Side-chain swaps in a nanobody against a Bacillales DUF86 protein

The target is a DUF86 domain-containing protein from Bacillales, or possibly one domain of it. The site combines several helices with nearby loops, including the N-terminal tail, and mixes basic and hydrophobic side chains. The binder is a 117-residue nanobody, numbered sequentially along its chain. All structures and binding effects described here came from computation, not measurement.

Target sequence: MARHTAKGKRFEGLIERADKALDNGYCIEASTIYYAILEERLISVLTKFGCTIDRWQKMHYCINKLKTLTATNSLARAAFDTSLLDTMDAWRDRRNEVIHDFAKMDIPYNDIEEWAKEGKSLLRQFNAAAMRLKKRIS

Starting nanobody: QVQLQESGGGLVQPGGSLRLSCAASGFSISGKWLRWYRQAPGEEREFVAFIVGKRDITNYADSVKGRFTISRDNGKNTLYLQMNSLKPEDTAVYFCVADIGDWDDSWGQGTQVTVSS

Modelled complex:
């Protein structure tokens, strides 16, 4: 679906680049891009609900803030499944292990590839939830 | 092309009322995610209220609940903030903010509200 803003077009291009990187076996590059986009989308959603997110605050904080918001705000609860958010946090938590163990050659490449593919799937799921949020309010 | 212009700020006594307006051009506010923020001198920007969707779902910061009302007039393409029972701590520059699509925010220039005896 075509994007209407410069920000939307930029993110569409980054996802395409990450998908190509993944298809060509550049799993760390792909996952780094998926991580960055997930973090920005989390911040964007939280900002819409009136949260203030400082630049130091990491994806873990943002995920937990959104989980708290789903407990207290019916619009957020309707849009975001806590199971998805928990899975995103587990994926985020593994990032440091995957990157560290890759540098030491302590992790099988298939595990890196599976982690990268999970990142792609989580980005698609989160974007779909965010799109459903906008549709539910229209 | 996209523009938000706040108005209605001014000097008011404690306990008074003020109505802020935010006129939008270059896009329709209908169904959009619209917010008011404020910034006091030396402070970071603070969320005040949002209104979203065709059913006008609203939410407010605790510090303004019961005193402020966010609303909009889609026919005039204008967002409002009705501020009642104003206190000196409500003194700030007030900004309207809209998601113009793709999670891309557009900000107004702000209007000053001063609550002083």
């Amino acid at each position: 679906m075509a994007r209407h803003t410069a920000k939307g077009k930029r993110f569409e291009g980054l996802i395409e680049r990450a998908d190509k990187a993944l298809d060509n076996g550049y799993c760390i590059e792909a996952s780094t891009i998926y991580y960055a986009i997930l973090e920005e989308r989390l911040i964007s959603v939280l900002t819409k609900f009136g949260c203030t997110i400082d630049r130091w605050q990491k994806m873990h904080y943002c995920i937990n803030k959104l989980k708290t918001l789903t407990a207290t705000n019916s619009l957020a609860r309707a849009a975001f499944d806590t199971s998805l958010l928990d899975t995103m946090d587990a994926w985020r938590d593994r990032r440091n292990e995957v990157i560290h163990d890759f540098a030491k050659m302590d992790i099988p490449y298939n595990d890196i590839e599976e982690w990268a593919k999970e990142g792609k799937s989580l980005l698609r799921q989160f974007n779909a939830a965010a799109m459903r949020l906008k549709k539910r309010i229209s | 092309q996209v523009q938000l212009q706040e108005s209605g700020g001014g000097l008011v006594q404690p306990g008074g009322s003020l109505r802020l307006s935010c006129a939008a051009s270059g896009f329709s506010i209908s169904g959009k995610w619209l917010r008011w923020y404020r910034q006091a001198p030396g402070e970071e920007r603070e969320f005040v209220a949002f209104i979203v969707g065709k059913r006008d779902i609203t939410n407010y910061a605790d510090s303004v609940k019961g005193r402020f009302t966010i609303s909009r007039d889609n026919g005039k393409n204008t967002l409002y903030l009705q501020m009642n029972s104003l206190k000196p701590e409500d003194t700030a520059v007030y900004f309207c903010v809209a998601d113009i699509g793709d999670w891309d925010d557009s900000w107004g220039q702000g209007t000053q509200v001063t609550v002083s005896s």

In the starting model, the nanobody's Trp33 in CDR1 lay against the target's Lys48, Phe49, Leu133 and Ile137. CDR2 touched the same patch, while CDR3 reached the tail and adjoining helices. This design was the first lead, and each mutant was built on the current lead and compared with it.

Asp102Tyr + Asp104Asn reduced predicted binding. In CDR3, Asp102 had formed a salt bridge with the target's Arg3 and hydrogen bonds with its His4 and Thr5, while Asp104 rested against target Thr5 and Lys7. Both swaps removed negative charge near a basic tail, but the mutant could not be placed reliably, so neither could be singled out.

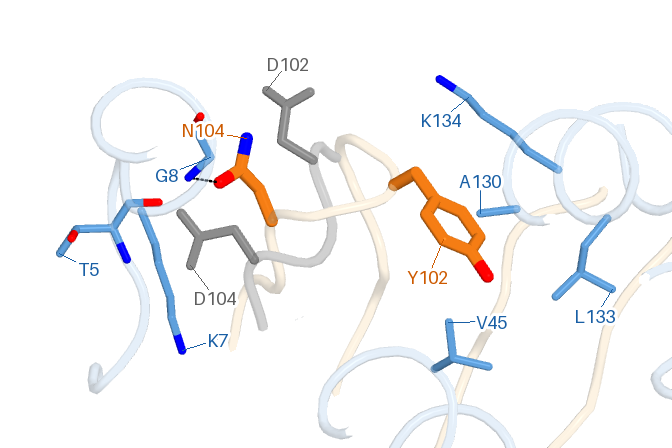
Asp102Tyr + Asp104Asn near target Thr5, Lys7 and Lys134, with old side chains gray, new ones orange and target residues blue. These views use one predicted model apiece and draw its polar contacts as dashes; the description keeps to bonds found in a majority of the models.

With Trp33Phe + Trp103Phe, predicted affinity decreased sharply. Trp33 had hydrogen-bonded to the backbone of target Lys48, and Trp103 in CDR3 had lain among target Arg41, Ser44, Val45, Lys48, Ala130 and Lys134. Phenylalanine is smaller and lacks the indole NH, which may have weakened either contact, though no dependable model emerged to show it.

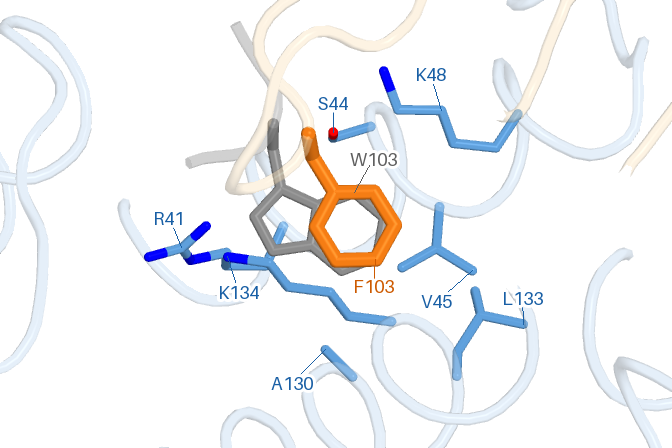
Trp103Phe among target Arg41, Ser44, Val45, Lys48 and Ala130.

Asp104Leu + Asp105Asn was predicted to destabilize the complex severely. The swaps removed the CDR3 carboxylate beside target Thr5 and Lys7, along with the one that let Asp105 form a salt bridge with target Lys48. Poorer charge complementarity is a plausible cause, but the binding geometry was too uncertain to confirm it.

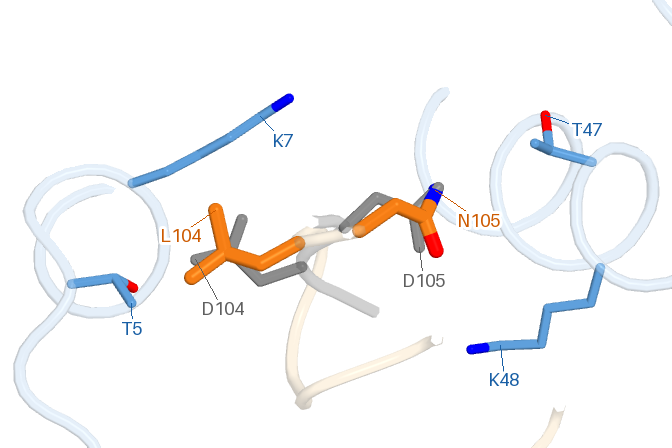
Asp104Leu + Asp105Asn near target Thr5, Lys7 and Lys48.

For Phe50Leu + Gly53Leu in CDR2, computed binding went down steeply. Phe50 had leaned on the target's Phe49, and Gly53 had just grazed its Ile137. Losing an aromatic partner or crowding a position that had no side chain could each be costly. Without a trustworthy model, these possibilities could not be separated.

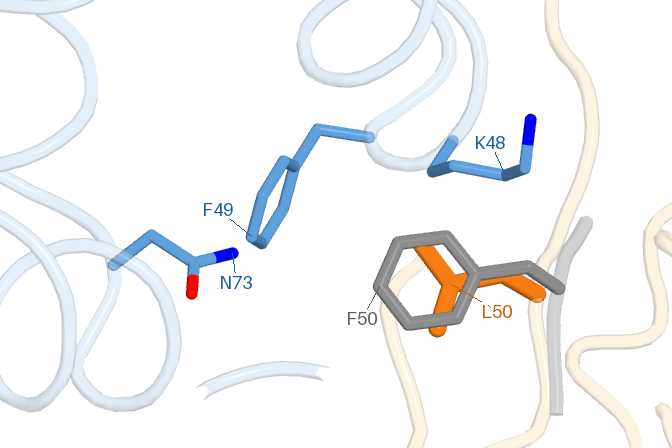
Phe50Leu beside target Lys48 and Phe49.

Asp102Leu greatly increased predicted affinity and became the current lead. Position 102 gave up its salt bridge and hydrogen bonds to the tail, and the leucine settled against target Ala130, Met131 and Lys134. Alanine, methionine and the aliphatic stem of lysine offer a surface suited to a nonpolar side chain.

The nanobody also shifted. Its Asp99 and Trp103 lost close contact with target Lys48, its Val2 met target His4, and Asp104 now hydrogen-bonded to the tail. The gain probably reflected this whole rearrangement, which shows that a salt bridge in a starting model need not be the best use of a position.

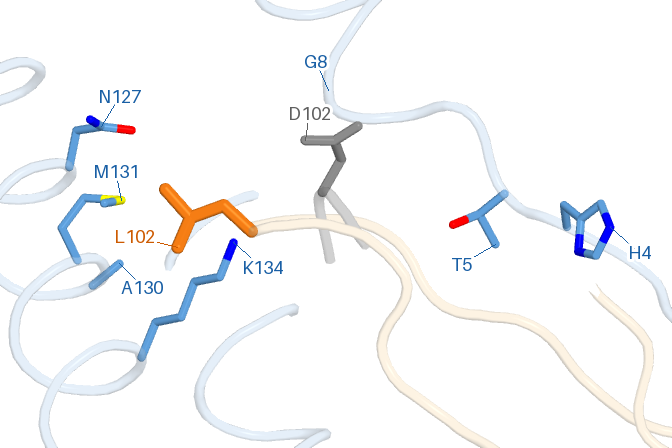
Asp102Leu with target His4, Thr5, Ala130, Met131 and Lys134.

Asp104Val strongly reduced predicted binding. In the current lead, Asp104 hydrogen-bonded to target Thr5 and to the backbone of target Ala6, Lys7 and Gly8, where the tail enters a helix. A carboxylate suits the exposed NH groups at a helix start. Valine cannot accept those bonds and only brushed Thr5, while the nanobody's Trp103 lost contact with target Gly8 and Phe11. This single swap suggested that the polar network helped seat CDR3.

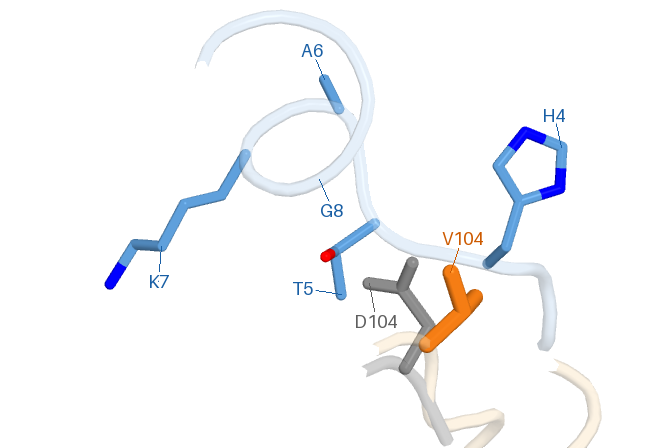
Asp104Val beside target Thr5, Ala6, Lys7 and Gly8.

With Gly31Ser + Asp56Gly, computed binding went up, and both swaps were carried into the current lead. Position 31 in CDR1 only skimmed target Ile137 and Ser138 before and after, and position 56 in CDR2 had no lasting contact in either form. The nanobody's Trp103 regained contact with target Val45, but the local contacts did not explain the gain.

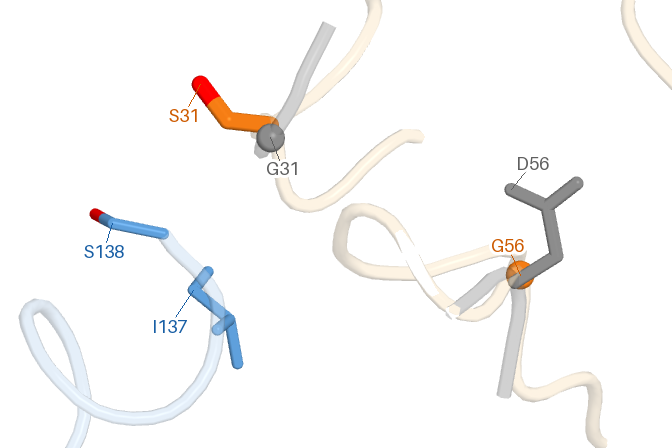
Gly31Ser + Asp56Gly, with target Ile137 and Ser138.

Gly101Pro caused a large decrease in predicted affinity, and the complex could no longer be modelled reliably. Gly101 had made only glancing contact with target Lys48, but it directly preceded Leu102 and Trp103 in CDR3. Proline restricts the backbone and removes its NH, so it may have prevented the loop shape that presented those side chains.

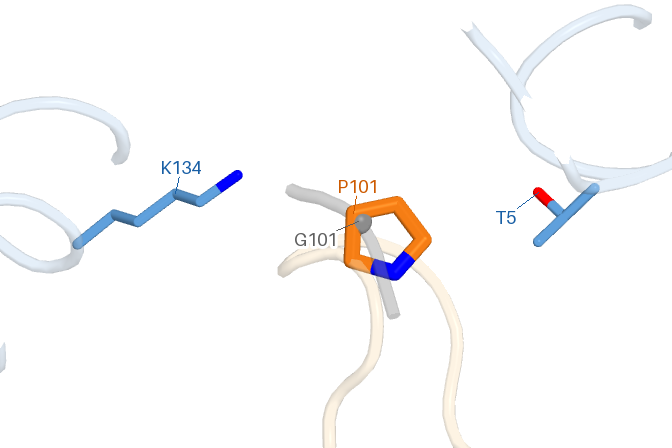
Gly101Pro near target Thr5 and Lys134.

Trp33Phe + Trp103Tyr was predicted to destabilize the complex. Phe33 kept most of the hydrophobic patch but lost target Leu75 and the hydrogen bond to the backbone of target Lys48. Trp103 had occupied a pocket formed by target Gly8, Phe11, Arg41, Ser44, Val45, Phe126, Asn127 and Ala130. Tyrosine retained the hydrogen bond to Asn127 but no longer reached Gly8 or Phe11. The nanobody shifted, and its Val2 and Ile100 left target His4.

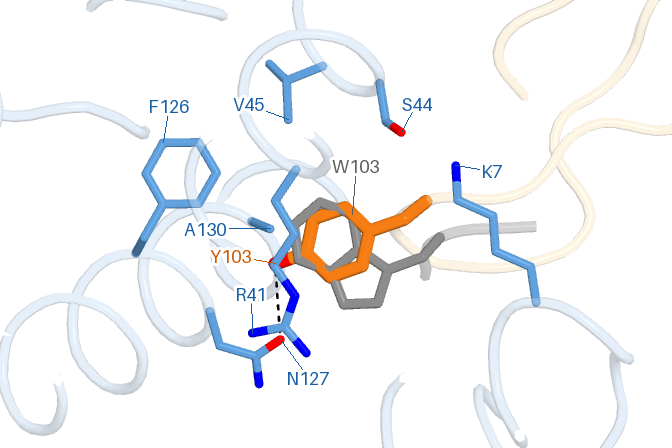
Trp103Tyr among target Arg41, Ser44, Val45, Phe126 and Asn127.

Trp103Tyr alone also reduced predicted binding. Again the tyrosine missed target Gly8 and Phe11, and the nanobody's Val2 and Ile100 lost target His4. New hydrogen bonds from the binder's backbone to target Lys7 and Ser44 did not compensate. The pocket apparently favored the larger indole, and the similar outcome left the cost of Trp33Phe unresolved.

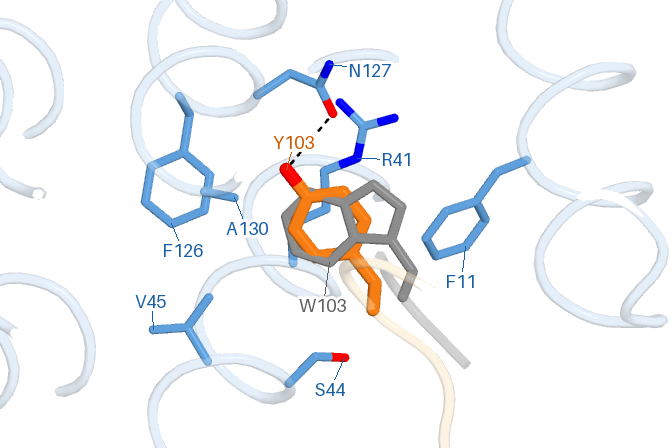
Trp103Tyr with target Phe11, Arg41, Phe126, Asn127 and Ala130.

For Ile100Leu + Trp103Phe, computed binding went down sharply. Leu100 lost the contact that isoleucine had made with target His4. Phe103 kept only target Arg41, Phe126 and Ala130, with no hydrogen bond to Asn127, and the neighboring Asp104 lost backbone bonds to target Ala6 and Lys7. An underfilled pocket may have loosened the loop, although either swap could have contributed.

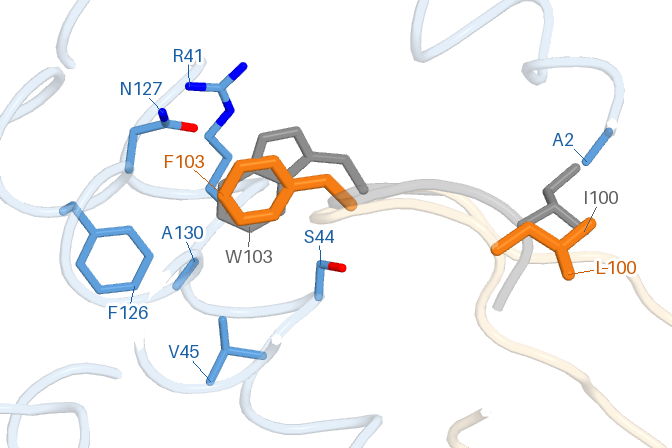
Ile100Leu + Trp103Phe near target Arg41, Phe126, Asn127 and Ala130.

Gly56Asp + Asp105Glu left predicted binding essentially unchanged and was not kept. Position 56 still had no stable partner. Position 105 now held target Thr5 through its backbone, which glutamate could do equally well. The tolerated return of Asp56 hinted that Ser31 had mattered more in the earlier gain, though no mutant isolated it.

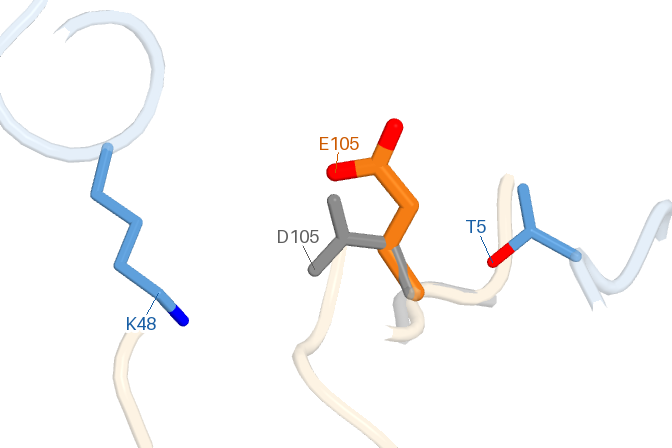
Asp105Glu near target Thr5 and Lys48.

Lys32Leu + Trp103Phe markedly decreased predicted affinity. Lys32 in CDR1 had lightly touched target Ile137, and leucine made no persistent contact. Phe103 again lacked target Gly8, Phe11 and the Asn127 hydrogen bond, and the nanobody shifted, separating its Val2 from target His4. Phenylalanine at 103 was never tested alone, but every mutant containing it suffered a large predicted loss.

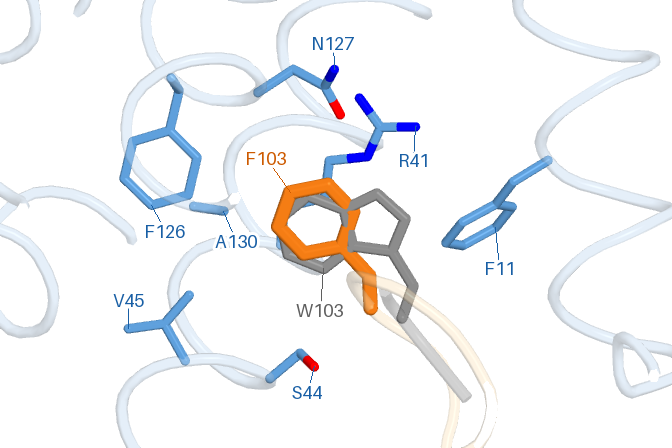
Trp103Phe among target Phe11, Arg41, Val45, Phe126 and Asn127.

Predicted binding was greatly reduced by Trp33Ile + Lys54Gln. Ile33 kept target Lys48 and Ile137 but lost Phe49, Leu75, Leu133 and the hydrogen bond to the Lys48 backbone. In CDR2, Gln54 lost the main-chain hydrogen bond to target Ile137 and only grazed Ser138. Isoleucine was probably too small to span the patch, but the accompanying swap prevented a clean attribution.

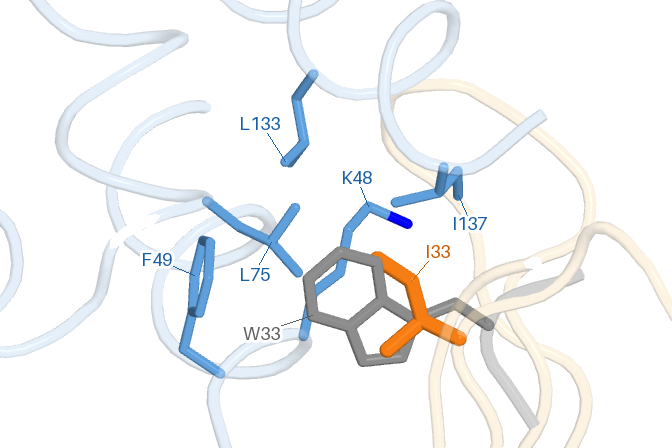
Trp33Ile against target Lys48, Phe49, Leu75, Leu133 and Ile137.

Ser28Thr + Ile57Asn left computed binding about level and was not retained. Position 28 in CDR1 had no regular target contact with either side chain. Asn57 in CDR2 gave up the hydrophobic contact with target Leu75, and the nanobody's Trp103 lost target Val45, both at little apparent cost.

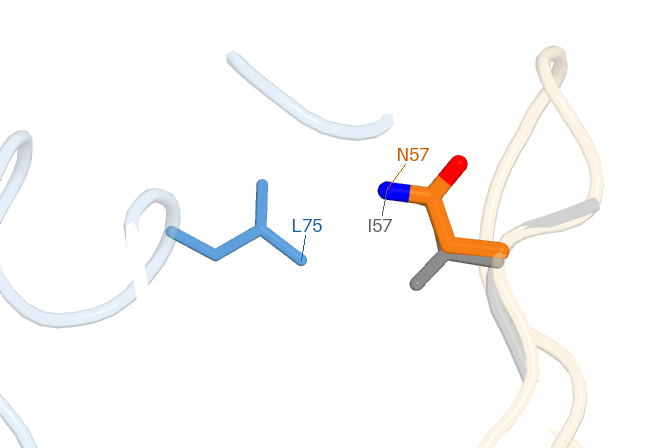
Ile57Asn near target Leu75.

With Ile57Asn alone, predicted binding was likewise about unchanged, and the current lead stayed. The contact with target Leu75 disappeared again, while the backbone of the nanobody's Leu102 gained a hydrogen bond to target Lys48. Position 57 therefore seemed peripheral.

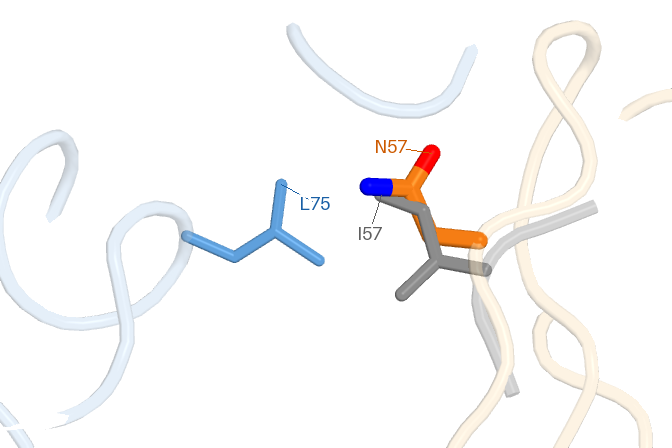
Ile57Asn as a single swap beside target Leu75.

Leu102Asp was predicted to destabilize the complex strongly. It replaced the nonpolar side chain lying against target Ala130, Met131 and Lys134 with the original carboxylate, and no reliable binding geometry remained. The reversal supported the importance of leucine here, even with Ser31 and Gly56 present.

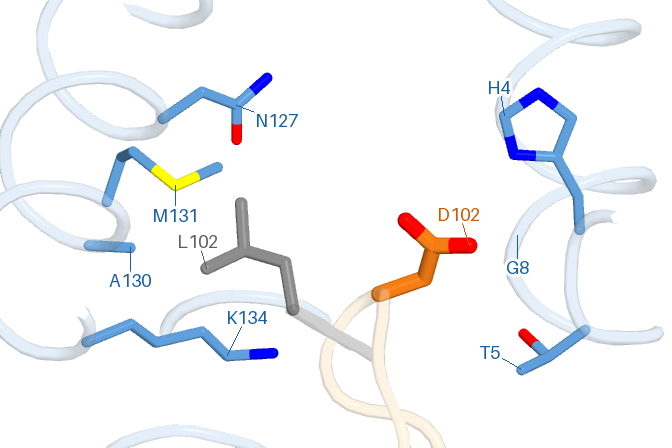
Leu102Asp with target Asn127, Ala130, Met131 and Lys134.

The best design overall was Gly31Ser + Asp56Gly + Asp102Leu. Its predicted binding was greatly improved over the start, and its interface was modelled with confidence.

Final nanobody: QVQLQESGGGLVQPGGSLRLSCAASGFSISSKWLRWYRQAPGEEREFVAFIVGKRGITNYADSVKGRFTISRDNGKNTLYLQMNSLKPEDTAVYFCVADIGLWDDSWGQGTQVTVSS

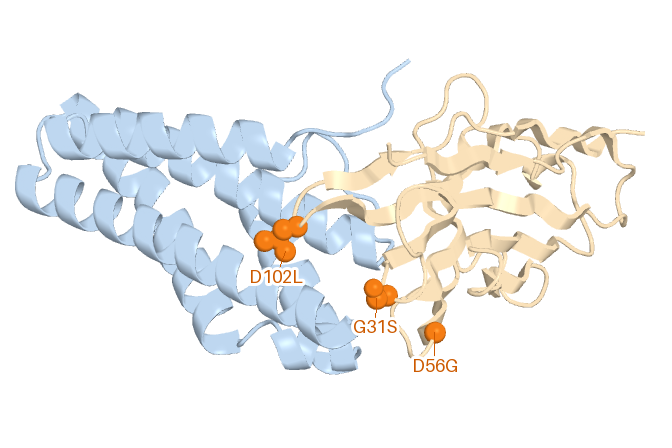
The final complex, with the target pale blue, the nanobody pale orange and the side chains that differ from the start shown as orange spheres.

Against this target, the predictions favor an interface built around CDR3: glycine at 101, leucine at 102 against target Ala130 and Met131, tryptophan at 103 reaching target Phe11 and bonding to Asn127, and aspartate at 104 engaging the start of the target's first helix. They also support keeping a large aromatic at 33 over target Phe49, Leu133 and Ile137, along with Phe50, Gly53 and Lys54, though that evidence came only from paired swaps. Ser31 with Gly56 was favorable for unclear reasons, while positions 28, 56, 57 and 105 tolerated the alternatives tried in the later leads. The predictions argue against proline at 101, aspartate at 102, smaller rings at 103 and nonpolar side chains at 104.